# Point mutations in a minibinder against a KOW domain-containing protein

The target is a KOW domain-containing protein from Jimgerdemannia flammicorona.

Target sequence: MHGLKVRVIRHRRTVTPYKDGIHDKHKGQVLRVDNSRRTCCVQLLEGRLSVLKSISWDHLEPVQPRKYEKVKVIKGEFRGRLGELCWTNENDGLVRFMETSEYKFVNMVDLAKYLGNKM

Starting minibinder sequence: DESFAVDVFLIIKSLKIKIDGVDKKKYNEASSQKFSDDDVDEALDFLLEFLKENNPELYEKFKDNPEETREIVKHLMALAKVIKEQKKKQ

Structure prediction before any mutation:
């Protein structure tokens, strides 16, 4: 999750808002990940622009990339790889992977917009 | 890392490759195969000749980036292989 663009959502299971919904639908960048607690530190890029020091993964959803944007694969065979989205039809994306220069099709739901510096 | 995403899109469009119809799983399998160096070199010569005539600026960029160009060629070869195999099923 590090470096991903995310949106604050109502909790996936309970549908309760995060902090009474004051940040609902606002987008931010993941700065740090706590895998054991399943939480993130998120720098909001909209609204109050605050740092959410510990927000549950269940309150976050990845922002879907557009064509030509930097991406990270968050699920499936290529999980963890960084690349560019070269083509998309809303369901599938053709990704050029940064490290190998390989081209692979990846489901769009397995991609997230990447704002980090490693590209 | 230099971006080639727009360039690849333009080449695919110029070659009239219909990505929507490609079996994506079969493409991913085909793109992992090792193509012979002779076949890659032949396809590379074709691509560079095509670009020299149709997009000289992209031709120069690709000449200046031979390793990236070879990867693009392999990508195109995998697309072509899958499309040809799909047409045989029709």
């Amino acid at each position: 999750m590090h470096g991903l663009k995310v949106r604050v959502i109502r909790h996936r299971r309970t549908v309760t808002p995060y902090k009474d919904g004051i940040h609902d639908k606002h987008k931010g960048q993941v700065l740090r990940v706590d895998n054991s607690r399943r939480t993130c530190c998120v720098q909001l890029l909209e609204g109050r622009l605050s740092v959410l020091k510990s927000i549950s993964w269940d309150h976050l959803e990845p922002v879907q990339p557009r064509k030509y944007e930097k991406v990270k694969v968050i699920k499936g065979e290529f999980r963890g790889r960084l690349g560019e989205l070269c083509w998309t039809n809303e369901n599938d994306g053709l990704v050029r992977f940064m490290e190998t220069s390989e081209y692979k099709f990846v489901n769009m739901v397995d991609l997230a917009k990447y704002l980090g510096n490693k590209m | 890392d230099e971006s080639f995403a727009v360039d690849v899109f333009l080449i695919i469009k110029s070659l009239k490759i219909k990505i929507d119809g490609v079996d994506k799983k079969k493409y991913n399998e085909a793109s992992s195969q090792k193509f012979s160096d002779d076949d890659v070199d032949e396809a590379l010569d074709f691509l560079l000749e095509f670009l020299k005539e149709n997009n000289p600026e992209l031709y120069e960029k690709f000449k200046d980036n031979p390793e990236e160009t070879r990867e693009i060629v392999k990508h195109l070869m995998a697309l072509a292989k899958v499309i040809k195999e799909q047409k045989k099923k029709q």

All structures and binding outcomes described here are computational predictions, and none comes from an experiment.

## 1. I19V

The starting design is the first parent. Its loop residue Ile19, which rests against the target's Trp87 and Phe105, is shortened to valine. The mutation is predicted to be tolerated, without gain, and the parent is retained. Valine reaches the same rings, so the missing methyl group appears dispensable, although binder Phe9 loses contact with Trp87.

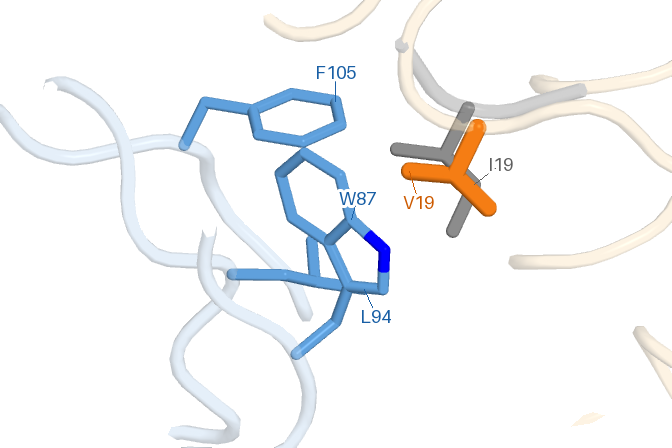
I19V, with the old side chain in gray, the new one in orange, and target Trp87, Leu94 and Phe105 in blue. Here and below, any dashes link polar atoms that lie close in one sampled model; the text counts only contacts that most of the models share.

## 2. D1S

Serine replaces the binder's N-terminal Asp1, which forms a salt bridge with target Arg96 and touches Met98. The calculation has no real preference, so the parent stands. Ser1 makes no stable target contact, and binder Phe9 again leaves target Trp87. The salt bridge probably contributes little, as is common at a mobile chain end.

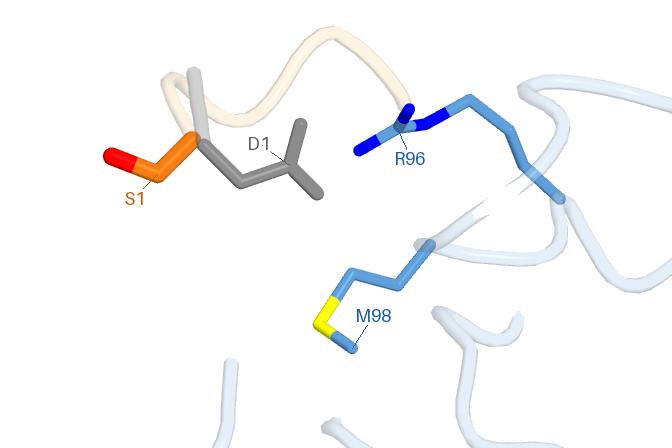
D1S beside target Arg96 and Met98.

## 3. I19L

Binder Ile19, in contact with target Trp87 and Phe105, is exchanged for its isomer leucine. This mutation is computed to be strongly favorable, and the variant becomes the parent.

Leu19 keeps the contact with Trp87 but gives up Phe105, while binder Ala5 gains a backbone hydrogen bond to target Glu84. Moving the side-chain branch one carbon away from the backbone may let the loop and first helix settle more comfortably on the target.

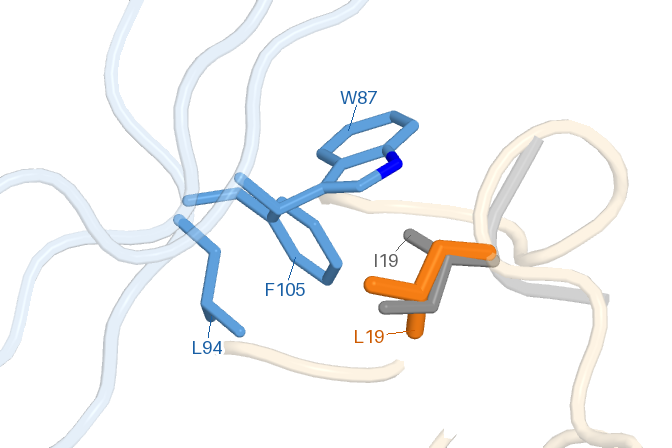
I19L with target Trp87, Leu94 and Phe105.

## 4. F46K

Phe46, in the binder's third helix, has no persistent contact with the target and is mutated to lysine. Predicted affinity is essentially unchanged, and the mutation is not kept. Lys46 also lies outside the interface, which may explain the indifference, although the backbone hydrogen bond from binder Ala5 to target Glu84 is lost.

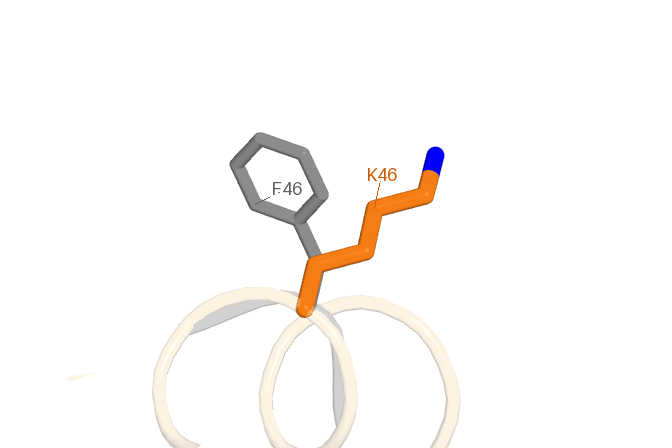
F46K, with no target residue near enough to be drawn.

## 5. F4M

In the parent, loop residue Phe4 lies against target Arg96 and hydrogen-bonds through its backbone to target Glu84. A variant with methionine here is inferior by the score and is set aside.

Met4 still touches Arg96, but binder residues 4 and 5 lose their backbone bonds to Glu84, and binder Glu68 loses its hydrogen bonds to target Ser101 and Tyr103. A flat ring may brace this region better than a flexible chain does.

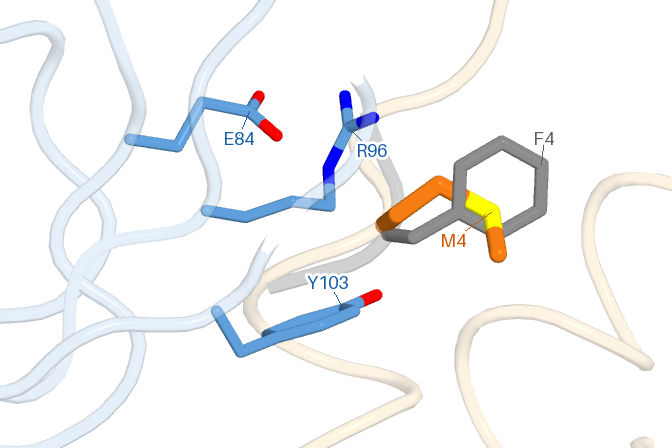
F4M with target Glu84, Arg96 and Tyr103.

## 6. D20P

Proline is substituted for binder Asp20, a loop residue that contacts target Trp87 and hydrogen-bonds to Asn89. The change is predicted to be severely damaging, and aspartate stays.

Pro20 meets Trp87 but cannot supply the polar bond. Farther away, binder Asp1 and Phe4 disengage from target Arg96, and Phe4 from Glu84. Both the missing hydrogen bond and proline's restricted backbone could be responsible.

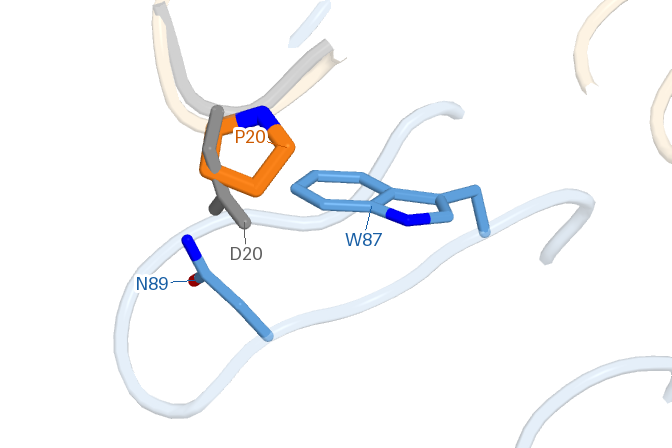
D20P next to target Trp87 and Asn89.

## 7. F9Y

Phe9, in the binder's first helix, sits against target Tyr68 and Trp87, and mutation to tyrosine adds a hydroxyl to its ring. The variant is level with the parent by the score and is not adopted. Tyr9 has the same partners, suggesting that the ring does the work and the hydroxyl adds little.

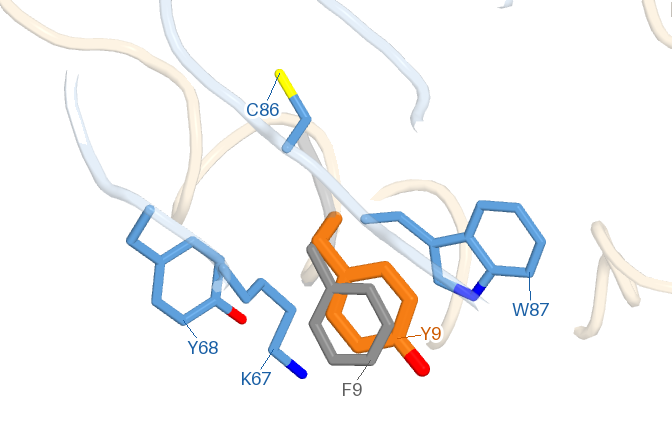
F9Y among target Lys67, Tyr68, Cys86 and Trp87.

## 8. V8M

On the same helix, Val8 touches target Tyr103 and is replaced by the longer methionine. The calculation disfavors this variant, so valine is retained.

Met8 keeps that contact, and binder His75 gains contact with target Glu102 and a hydrogen bond to the Tyr103 backbone. However, binder Asp1, Phe4 and Ala5 lose their respective links to target Arg96, Glu84 and Tyr68. The extra length may shift the binder at the expense of its N-terminal segment.

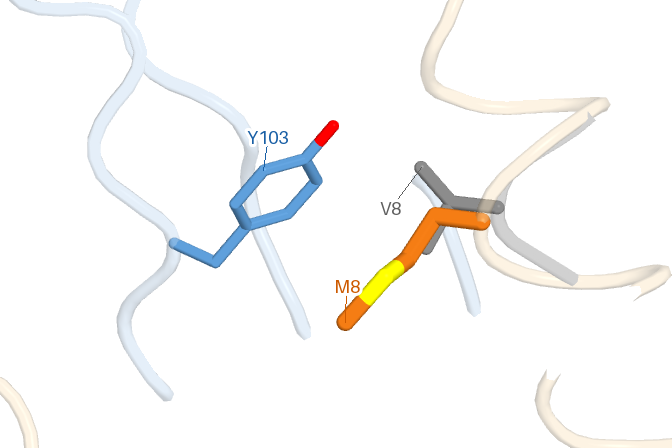
V8M beside target Tyr103.

## 9. F4Y

Tyrosine takes the place of binder Phe4, whose ring meets target Arg96 and whose backbone bonds to Glu84. The mutation is computed to be neutral, leaving the parent in place. Unlike methionine, Tyr4 preserves both interactions, which supports the idea that an aromatic ring suits the surface offered by the arginine.

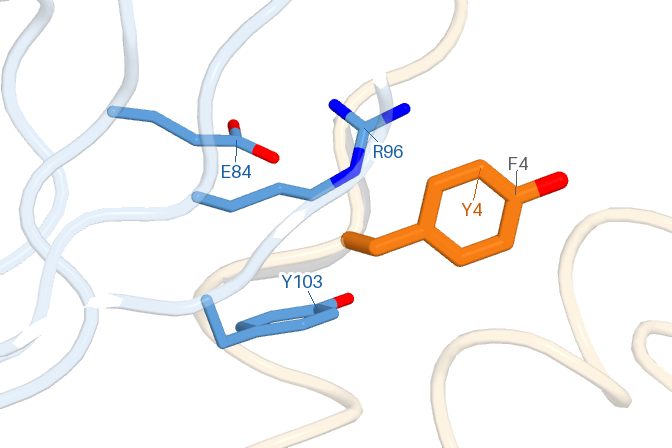
F4Y with target Glu84, Arg96 and Tyr103.

## 10. Y27L

Tyr27, in the binder's second helix, lies against target Tyr103 and Phe105 and hydrogen-bonds to the Tyr103 backbone. With leucine in its place, predicted affinity is far lower, and the variant is discarded.

No reliable binding arrangement emerges, so the new contacts cannot be described. Leucine has neither the ring nor the hydroxyl, and tyrosine's combination of aromatic packing and a bond to the target strand plausibly anchors the complex.

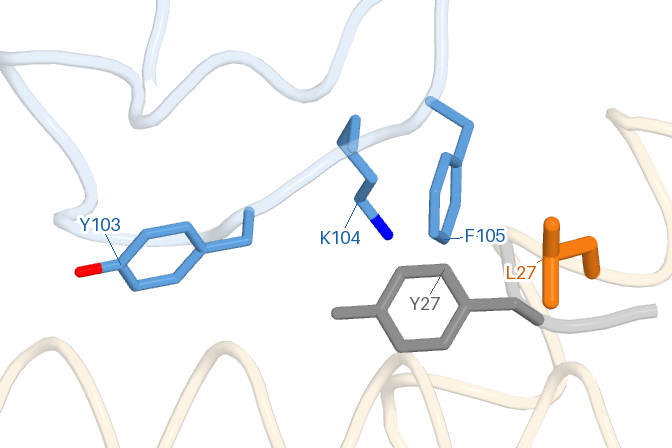
Y27L with target Tyr103, Lys104 and Phe105.

## 11. E68S

Serine replaces Glu68 in the binder's fifth helix. The glutamate lies along target Arg96, forms a salt bridge with it, and hydrogen-bonds to target Ser101 and Tyr103. The mutation is computed to be highly unfavorable and is rejected.

Ser68 has no lasting target contact, and the links from binder Asp1 to Arg96 and from the binder Ala5 backbone to target Glu84 also disappear. A short, uncharged side chain apparently cannot sustain this polar network.

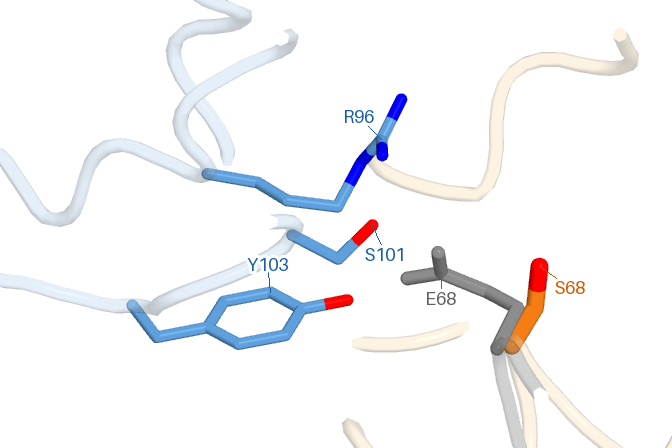
E68S facing target Arg96, Ser101 and Tyr103.

## 12. L19F

Binder Leu19, which contacts target Trp87, is enlarged to phenylalanine. The variant is far inferior by the score, so leucine remains.

Phe19 reaches target Leu94 and Phe105 as well as Trp87, and binder Lys24 gains a salt bridge with target Asp92. Yet binder Asp1 and Phe4 lose their hold on target Arg96, and Phe4 its bond to Glu84. The bulky ring may gain local contact by displacing the binder elsewhere.

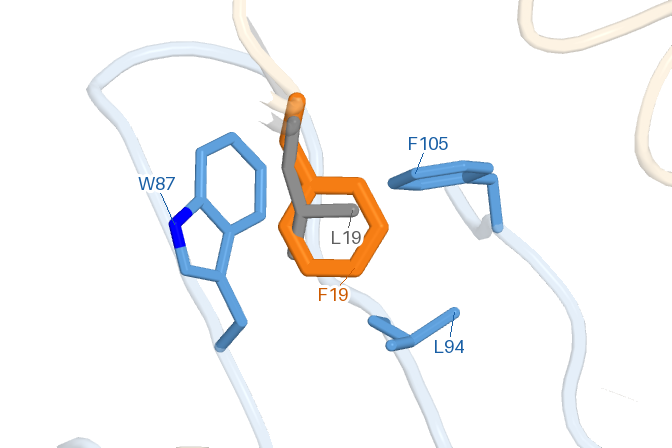
L19F with target Trp87, Leu94 and Phe105.

## 13. H75Y

His75, in the binder's fifth helix, touches target Leu94 and Tyr103 and is mutated to tyrosine. This is predicted to be damaging, and the parent is kept. Tyr75 has the same partners, so the contacts do not explain the result, though a larger ring may be harder to accommodate.

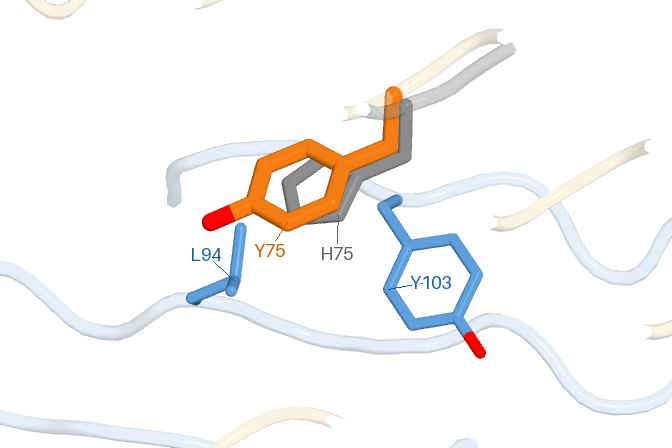
H75Y beside target Leu94 and Tyr103.

## 14. E2V

Valine replaces Glu2, a binder loop residue that only grazes target Arg96. The calculation neither favors nor disfavors the mutation, which is not carried forward. Val2 is just as peripheral, suggesting that charge matters little at this position.

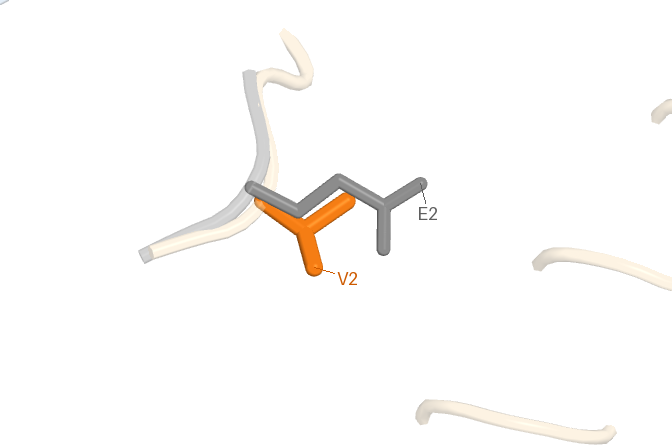
E2V, with no target residue within drawing range.

## 15. E68Q

Binder Glu68, the partner of target Arg96, Ser101 and Tyr103, becomes glutamine, which is similar in size but uncharged. Predicted affinity is lower, and glutamate is retained.

Gln68 makes no stable target contact. Binder Phe4 also leaves Arg96, and both Phe4 and Ala5 lose their backbone bonds to target Glu84. The penalty is milder than with serine, but length alone does not preserve the network, which points to a need for the carboxylate.

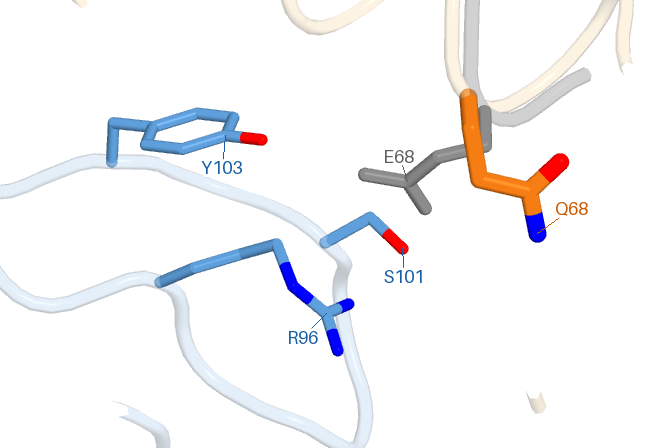
E68Q facing target Arg96, Ser101 and Tyr103.

## 16. F4L

Leucine is introduced at binder Phe4, which contacts target Arg96 and makes a backbone bond to Glu84. The variant is disfavored by the calculation and is dropped.

Leu4 still touches Arg96, but binder residues 4 and 5 no longer bond to Glu84. Binder Asp1 loses its salt bridge, and Glu68 its hydrogen bond to target Tyr103. Together with the methionine and tyrosine variants, this suggests that the position needs an aromatic ring and that hydrophobicity alone is insufficient.

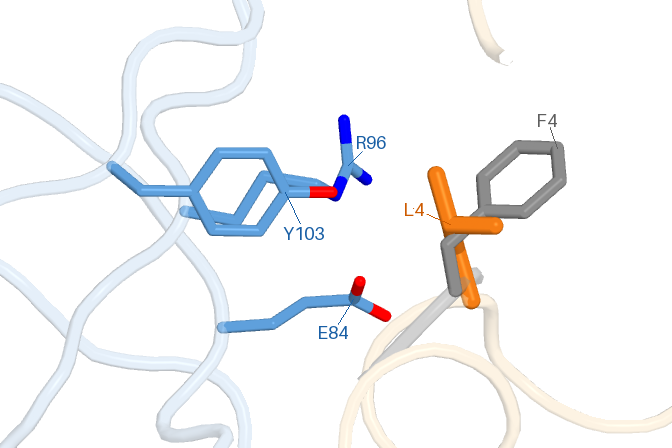
F4L with target Glu84, Arg96 and Tyr103.

## 17. H75S

Binder His75, lying against target Leu94 and Tyr103, is reduced to serine. The mutation is predicted to be advantageous, and the variant becomes the parent.

Ser75 keeps contact with Tyr103, loses Leu94 and gains nothing new, so the contacts alone do not account for the improvement. Since tyrosine is unfavorable here, relief of crowding is a reasonable inference.

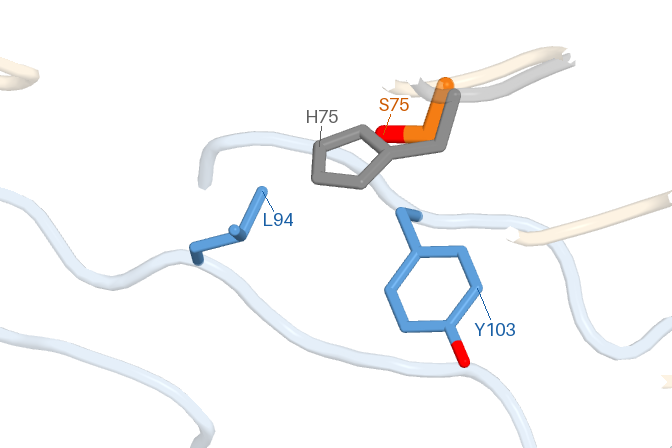
H75S beside target Leu94 and Tyr103.

## The resulting design and the target's preferences

The best design carries I19L and H75S, and its predicted affinity is far higher than that of the starting design.

Final sequence: DESFAVDVFLIIKSLKIKLDGVDKKKYNEASSQKFSDDDVDEALDFLLEFLKENNPELYEKFKDNPEETREIVKSLMALAKVIKEQKKKQ

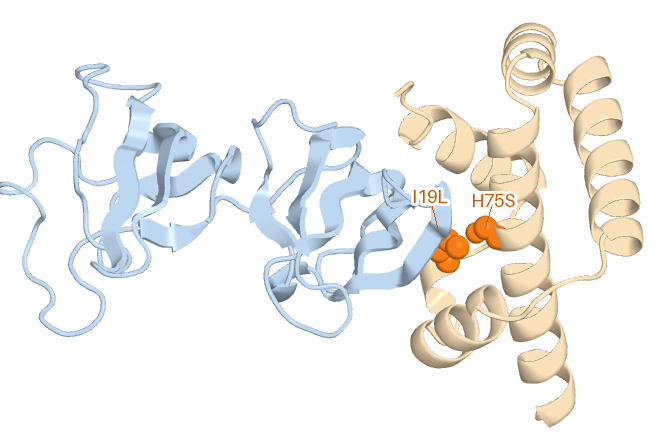
The final complex, with the target in pale blue, the binder in pale orange, and the side chains introduced by I19L and H75S as orange spheres.

The predictions favor a binder that covers the aromatic residues of the target's strands (Tyr68, Trp87, Tyr103 and Phe105) and secures this packing with polar bonds. On the binder, they favor tyrosine at 27 against target Tyr103 and Phe105, glutamate at 68 for target Arg96, Ser101 and Tyr103, and aspartate over proline at 20 beside target Asn89. An aromatic ring at 4 suits target Arg96 and accompanies backbone bonding to Glu84, while either phenylalanine or tyrosine serves at 9. Binder Asn28, Ser31 and Ser32 hydrogen-bond to target Lys104, but their importance is untested.

Fit appears to count for more than added contact. The calculation prefers leucine at binder position 19, valine over methionine at 8 and the small serine at 75, and it is indifferent to the changes made at 1, 2 and 46. It argues against extra bulk at 8, 19 or 75, aliphatic replacements at 4 or 27, proline at 20, and removal of the charge at 68.